# Fitting a minibinder to a DUF559 domain

A binder that settles on a surface of strands and helices faces a chemical trade: it must cover nonpolar side chains while finding new partners for the polar groups it separates from water. Here that surface belongs to a DUF559 domain-containing protein from Alphaproteobacteria, and the binder has 86 residues.

Target sequence: MRGRKEAPIRLARGLRVNQTDEETVLWNRIRNRQIDGHKFARQIPIGRYSCDFVCREKKLVIEVDGGQHADSVADVVRDRYMADEGYRVLRFWNNDVLGNIEGVLLTIQSELAG

Starting binder sequence: QRLRAVAERSSPDGSIRVRVHRSGDIVFPLVRIGNTTIAQSATLEGDTLRFVAPNRSQARALARALRRDFEVRRAGRRITLRIPLR

Structure prediction before any mutation:
Amino acid sequence: MRGRKEAPIRLARGLRVNQTDEETVLWNRIRNRQIDGHKFARQIPIGRYSCDFVCREKKLVIEVDGGQHADSVADVVRDRYMADEGYRVLRFWNNDVLGNIEGVLLTIQSELAG
Amino acid sequence: QRLRAVAERSSPDGSIRVRVHRSGDIVFPLVRIGNTTIAQSATLEGDTLRFVAPNRSQARALARALRRDFEVRRAGRRITLRIPLR
């Protein structure tokens, strides 16, 4: 029996375009250990949840929130799961990533230090 | 340039912490609710922070989380939070 087929490329591409604009801007500034030598990986599953960026060394998840987490119930369940796994979550609203990338980077650096 | 912490205030049970960072005229409050920190640039006038959320649902969620223990107001996407800086 063949394994499950993945979602159509068109759907995945649509999701990537909406998230990748903000995510791409941020990724290009944090990848390659650019922030104090810490390694981030992108689009990493932690349990059932896909996380935008993860630094395993510091147990830090960074998410760019474009409004897809408007349901407070879903946010509570995800946040509890991340805490149970030992991860801190740092969430930026997408308008700050595009409009104030330098402030975003300074905040990430500060959270990695603490 | 570094963000410099200029204020911090926690709810009585410690479940919510607001920490305000500044670099020049840029004010970047961090709101920790449990294990999640929401960071967003804001404007600061006196002891009052003003946030503009991406949409009304996010503004409602943040204001609801804060209003139990903090002096907070919401109008549409705008959230106003009073926090002493000293």

All structures and outcomes here are computed by a structural model, so they are plausible but untested by experiment. Each step makes one or more replacements in the reference, the best binder so far, and is carried forward only if it does better.

## Contacts with the target's helices

Q: What does Ser41Asn do in the loop after binder strand 4?

A: Predicted affinity falls sharply. Ser41 hydrogen-bonds to target Asp96 through both backbone and side chain, whereas the variant cannot be placed reliably on the target. The longer amide may not fit where the small hydroxyl does.

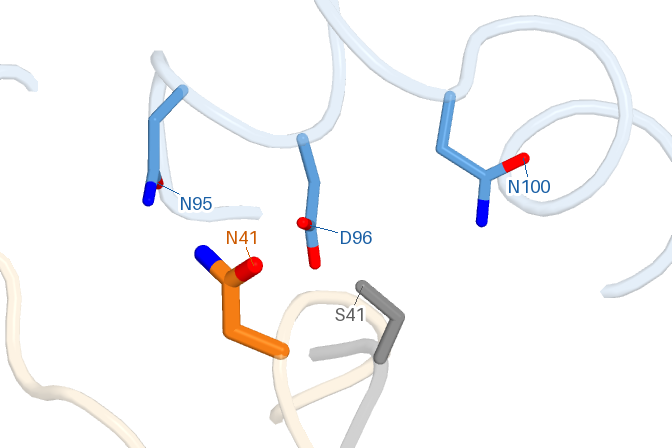
Ser41Asn is laid onto the reference pose, with the old side chain gray, the new one orange, and target Asn95, Asp96 and Asn100 blue. Here and below, any dashes link polar atoms that lie close in one sampled model; the description keeps to bonds found in a majority of the models.

Q: How does Phe28Trp, on binder strand 3, fare?

A: It underperforms in silico. Phe28 lies against target Phe92, Asp96, Gly103, Val104 and Thr107. With tryptophan the model finds no dependable arrangement, so a poorer fit for the larger ring is only an inference.

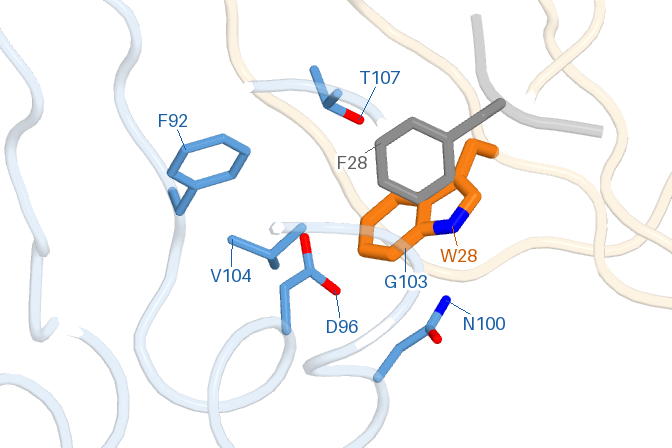
Phe28Trp is shown with target Phe92, Asp96, Gly103, Val104 and Thr107.

Q: What follows from Leu3Tyr, near the binder's N-terminus?

A: The replacement is predicted to impair binding. Leucine touches target Leu106 and Thr107, while tyrosine keeps only Leu106, perhaps because a flat ring follows this helix less well. A new contact between binder Gln58 and target Trp93 does not compensate.

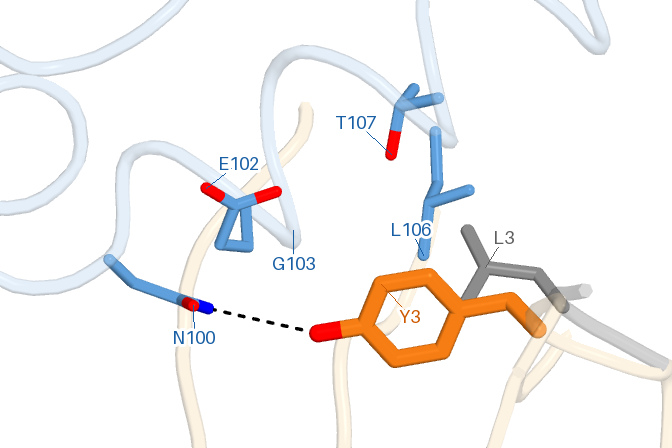
Leu3Tyr appears beside target Gly103, Leu106 and Thr107.

## In and around the binder's sheet

Q: What is the effect of Leu49Ile, on binder strand 6?

A: Predicted affinity rises greatly, and this becomes the reference. Neither side chain has a lasting contact with the target. Elsewhere, the backbones of binder Asn35 and Thr36 gain hydrogen bonds to target Asp79, and binder Phe51 meets target Trp93. Isoleucine's branched β-carbon suits strands, so it may help indirectly by settling the sheet.

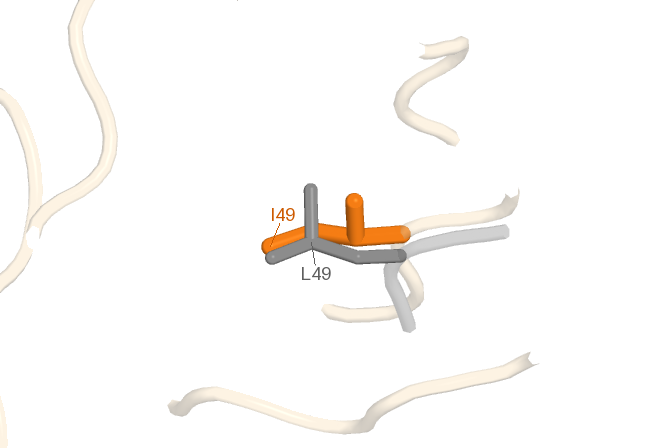
Leu49Ile is shown with no target residue near enough to draw.

Q: How does Val52Trp+Asn55Glu, on strand 6 and the following loop, compare?

A: The pair outperforms the reference in silico and is carried forward. Val52 grazes target Trp93 and Asn95, and its successor only Trp93. Asn55 brushes target Gly66 and Gly67, and its successor only Gly67. These faint contacts do not explain the gain, and neither replacement can be credited alone.

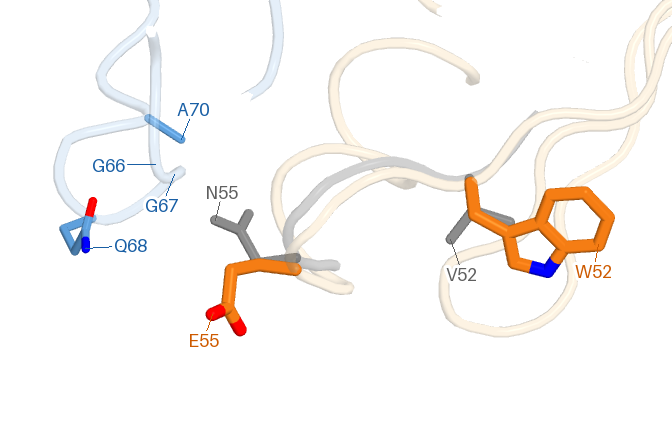
Val52Trp+Asn55Glu appears with target Gly66, Gly67, Gln68 and Ala70.

Q: What comes of His21Ser, on binder strand 2?

A: Predicted affinity falls. Histidine just reaches target Ser110, and the shorter serine has no steady partner there. So light a contact may be only part of the reason.

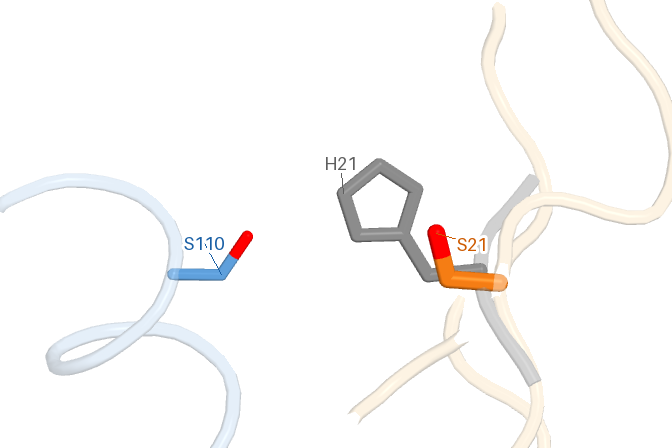
His21Ser is shown near target Ser110.

Q: What happens with Pro54Val, in the loop after strand 6?

A: It is predicted to impair binding severely. Pro54 rests against target Trp93, and the valine variant has no trustworthy bound structure. Proline probably both shapes the loop and offers a compact ring to the indole.

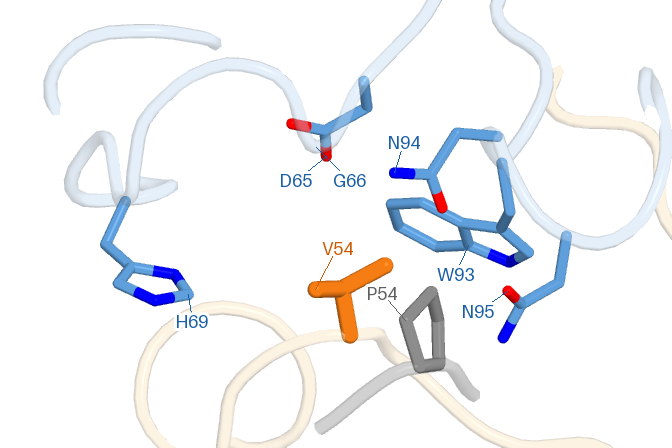
Pro54Val appears with target residues including Trp93, Asn94 and Asn95.

## The paired strands and their neighbors

Q: How does Thr36Phe, on binder strand 4, turn out?

A: It underperforms in silico by a wide margin. Phenylalanine still contacts target Asp79, Val89 and Arg91, but threonine's side-chain and backbone hydrogen bonds to Asp79 disappear. That carboxylate probably needs a polar partner. Farther away, binder Ile26 and Phe28 lose contact with target Gly103 and Val104, respectively.

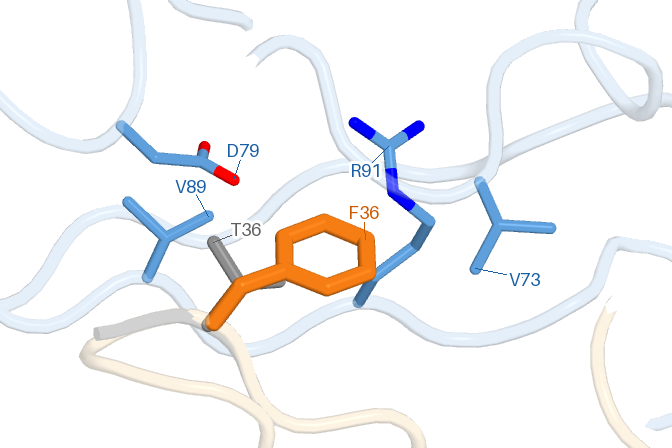
Thr36Phe is shown with target Val73, Asp79, Val89 and Arg91.

Q: And Thr37Val, next along the strand?

A: Predicted affinity falls steeply. Both residues make backbone hydrogen bonds with target Val89 and Arg91 and lean on Leu90, although binder Leu30 loses its contact with target Glu111. The local contacts leave the drop unexplained. Since valine has nearly threonine's shape, the hydroxyl may be what matters.

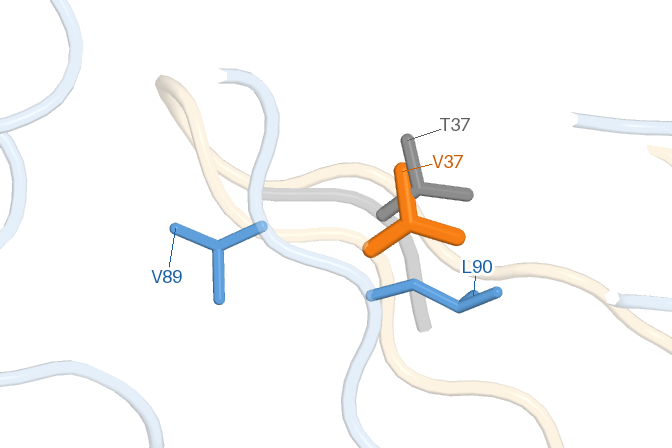
Thr37Val appears beside target Val89 and Leu90.

Q: What does Phe28Trp+Leu30Ala do on strand 3?

A: Together they are predicted to impair binding. Trp28 keeps phenylalanine's contacts with target Phe92, Gly103 and Val104 and adds Asp96, so the larger ring can be accommodated in this variant. Ala30 gives up leucine's contacts with target Thr107 and Glu111. Binder Gln40 and Ser41 gain hydrogen bonds, but the backbone bonds to target Asp79 vanish. The cost cannot be assigned to one replacement.

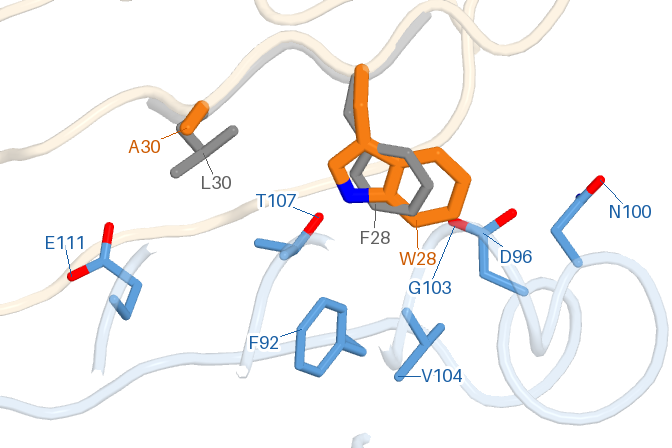
Phe28Trp+Leu30Ala is shown with target Phe92, Asp96, Gly103, Val104, Thr107 and Glu111.

Q: How does Ser41Asp+Phe51Leu, in a loop and on strand 6, perform?

A: Predicted affinity falls a long way, and the binder's placement becomes uncertain. In the reference, Ser41 bonds to target Asp96 and touches Asn100, while Phe51 lies against target Trp93. Aspartate could repel Asp96 and leucine could cover the indole less well, but this step cannot separate the two.

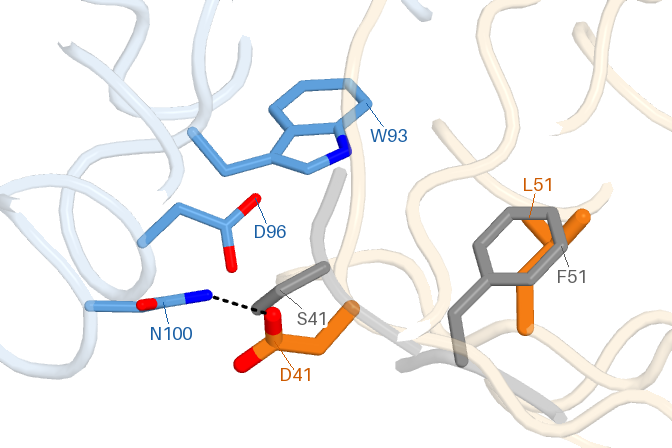
Ser41Asp+Phe51Leu appears with target Trp93, Asp96 and Asn100.

Q: What results from Ile33Lys, on strand 3?

A: The variant underperforms badly in silico. Isoleucine only skims target Asp79, and lysine makes no lasting contact. Binder Asn35 and Thr36 lose their backbone bonds to Asp79, and Thr36 parts from target Arg91. Exchanging a branched nonpolar residue for a flexible, charged one may disturb the turn into strand 4.

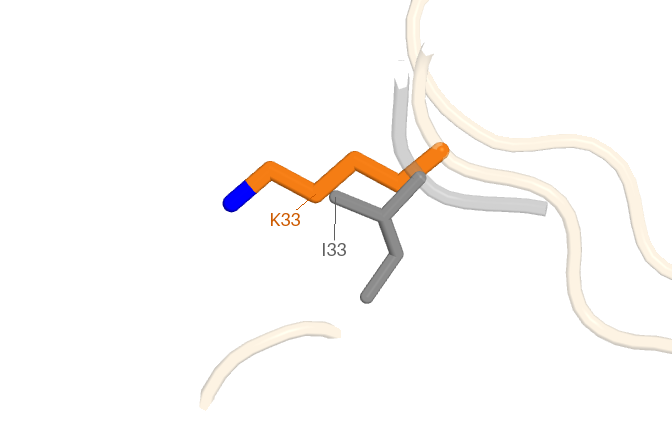
Ile33Lys is shown with no target residue within drawing range.

Q: What does Ala39Ser bring to strand 4?

A: It is predicted to improve binding and joins the reference. Like alanine, serine pairs its backbone with target Arg91 and touches Phe92. Binder Ser41 gains a hydrogen bond to target Asn100, and binder Pro54 reaches target Asn94, while binder Ile26 and Phe28 lose some packing. The new hydroxyl shows no hydrogen bond to the target, so a small shift in seating may be responsible.

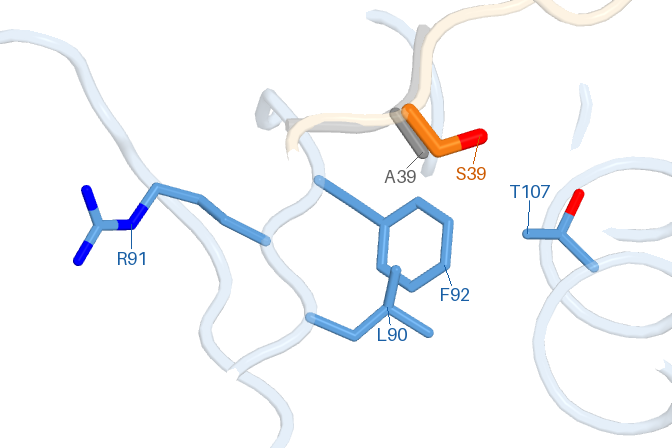
Ala39Ser appears with target Leu90, Arg91, Phe92 and Thr107.

## The binder's C-terminal region and the interface flanks

Q: What is the outcome of Leu85Arg, in the binder's C-terminal loop?

A: A large fall in predicted affinity follows. Neither residue steadily touches the target, so contacts offer no explanation. Leucine may support the binder's own fold.

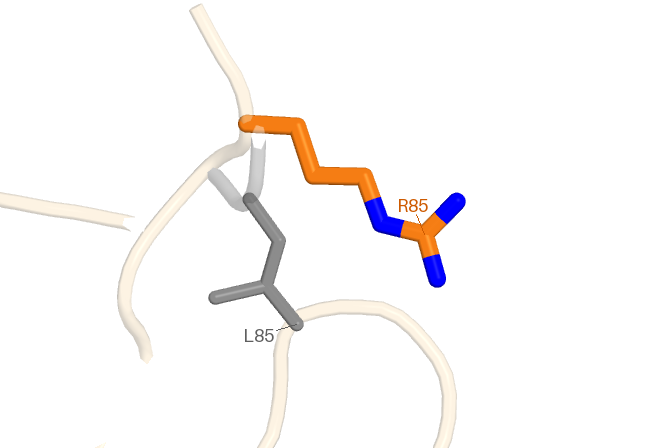
Leu85Arg is shown with no target residue close enough to include.

Q: How does Leu30Ala+Ile79Gln, on strands 3 and 8, fare?

A: It strongly underperforms in silico, with no reliable complex to inspect. In the reference, Leu30 contacts target Glu111 and Ile79 grazes target Trp93. Losing nonpolar bulk could weaken the interface or the fold, and either replacement might be responsible.

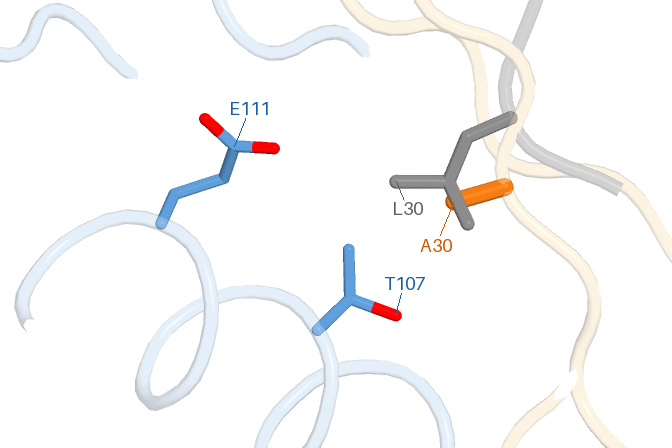
Leu30Ala appears beside target Thr107 and Glu111.

Q: What about Gln40Lys+Glu55Ser, on strand 4 and in the loop after strand 6?

A: This pair is predicted to impair binding greatly. Lys40 keeps glutamine's contacts with target Trp93 and Asp96, but trades a hydrogen bond to Asn95 for a salt bridge with Asp96. Binder position 55 has no steady target contact before or after, and binder Pro54 loses target Asn94. The salt bridge does not offset the costs, whichever replacement causes them.

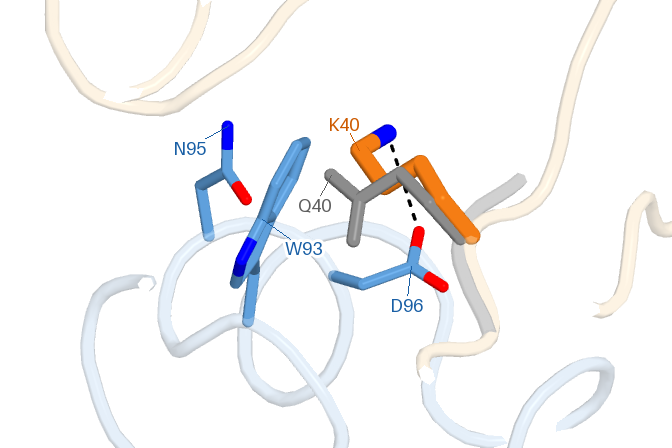
Gln40Lys is shown with target Trp93, Asn95 and Asp96.

## The whole interface

The best design carries Ala39Ser+Leu49Ile+Val52Trp+Asn55Glu, and its predicted affinity is far above that of the start.

Final binder sequence: QRLRAVAERSSPDGSIRVRVHRSGDIVFPLVRIGNTTISQSATLEGDTIRFWAPERSQARALARALRRDFEVRRAGRRITLRIPLR

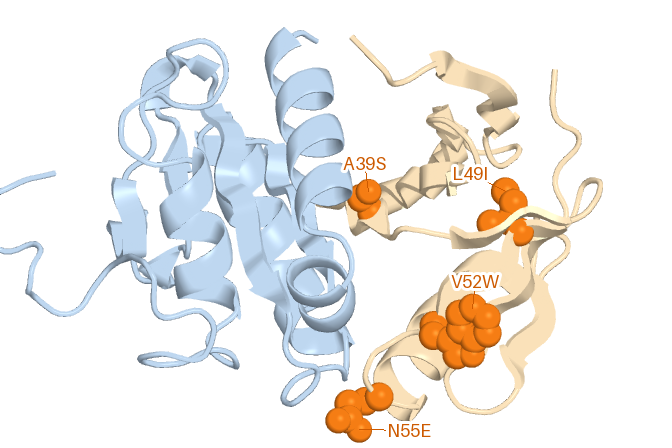
The final complex shows the target in pale blue and the binder in pale orange, with side chains that differ from the start as orange spheres.

The predictions favor a binder whose residues 35 to 39 pair backbone to backbone with target Val89 and Arg91. Small hydroxyl-bearing side chains suit this stretch and the loop beyond: Thr36 facing target Asp79, Thr37 beside target Leu90, Ser39 against target Phe92, and Ser41 bonding to target Asp96 and Asn100.

Target Trp93 is surrounded by a largely nonpolar group of binder residues, Ile38, Phe51, Ala53, Pro54 and Leu62, joined by Gln40 and Gln58, which also hydrogen-bond to target Asn95 and Asp65, respectively. Binder Leu3, Phe28 and Leu30 supply nonpolar cover for the target helix running from Gly103 to Glu111. With little or no direct contact, binder Ile33, Ile49 and Leu85 are also favored, as are Trp52 and Glu55 as a pair.

The predictions argue against larger aromatic side chains at binder positions 3, 28 and 36, against removing the hydroxyls at 36, 37 and 41 or the proline at 54, and against positive charges at 33 and 85.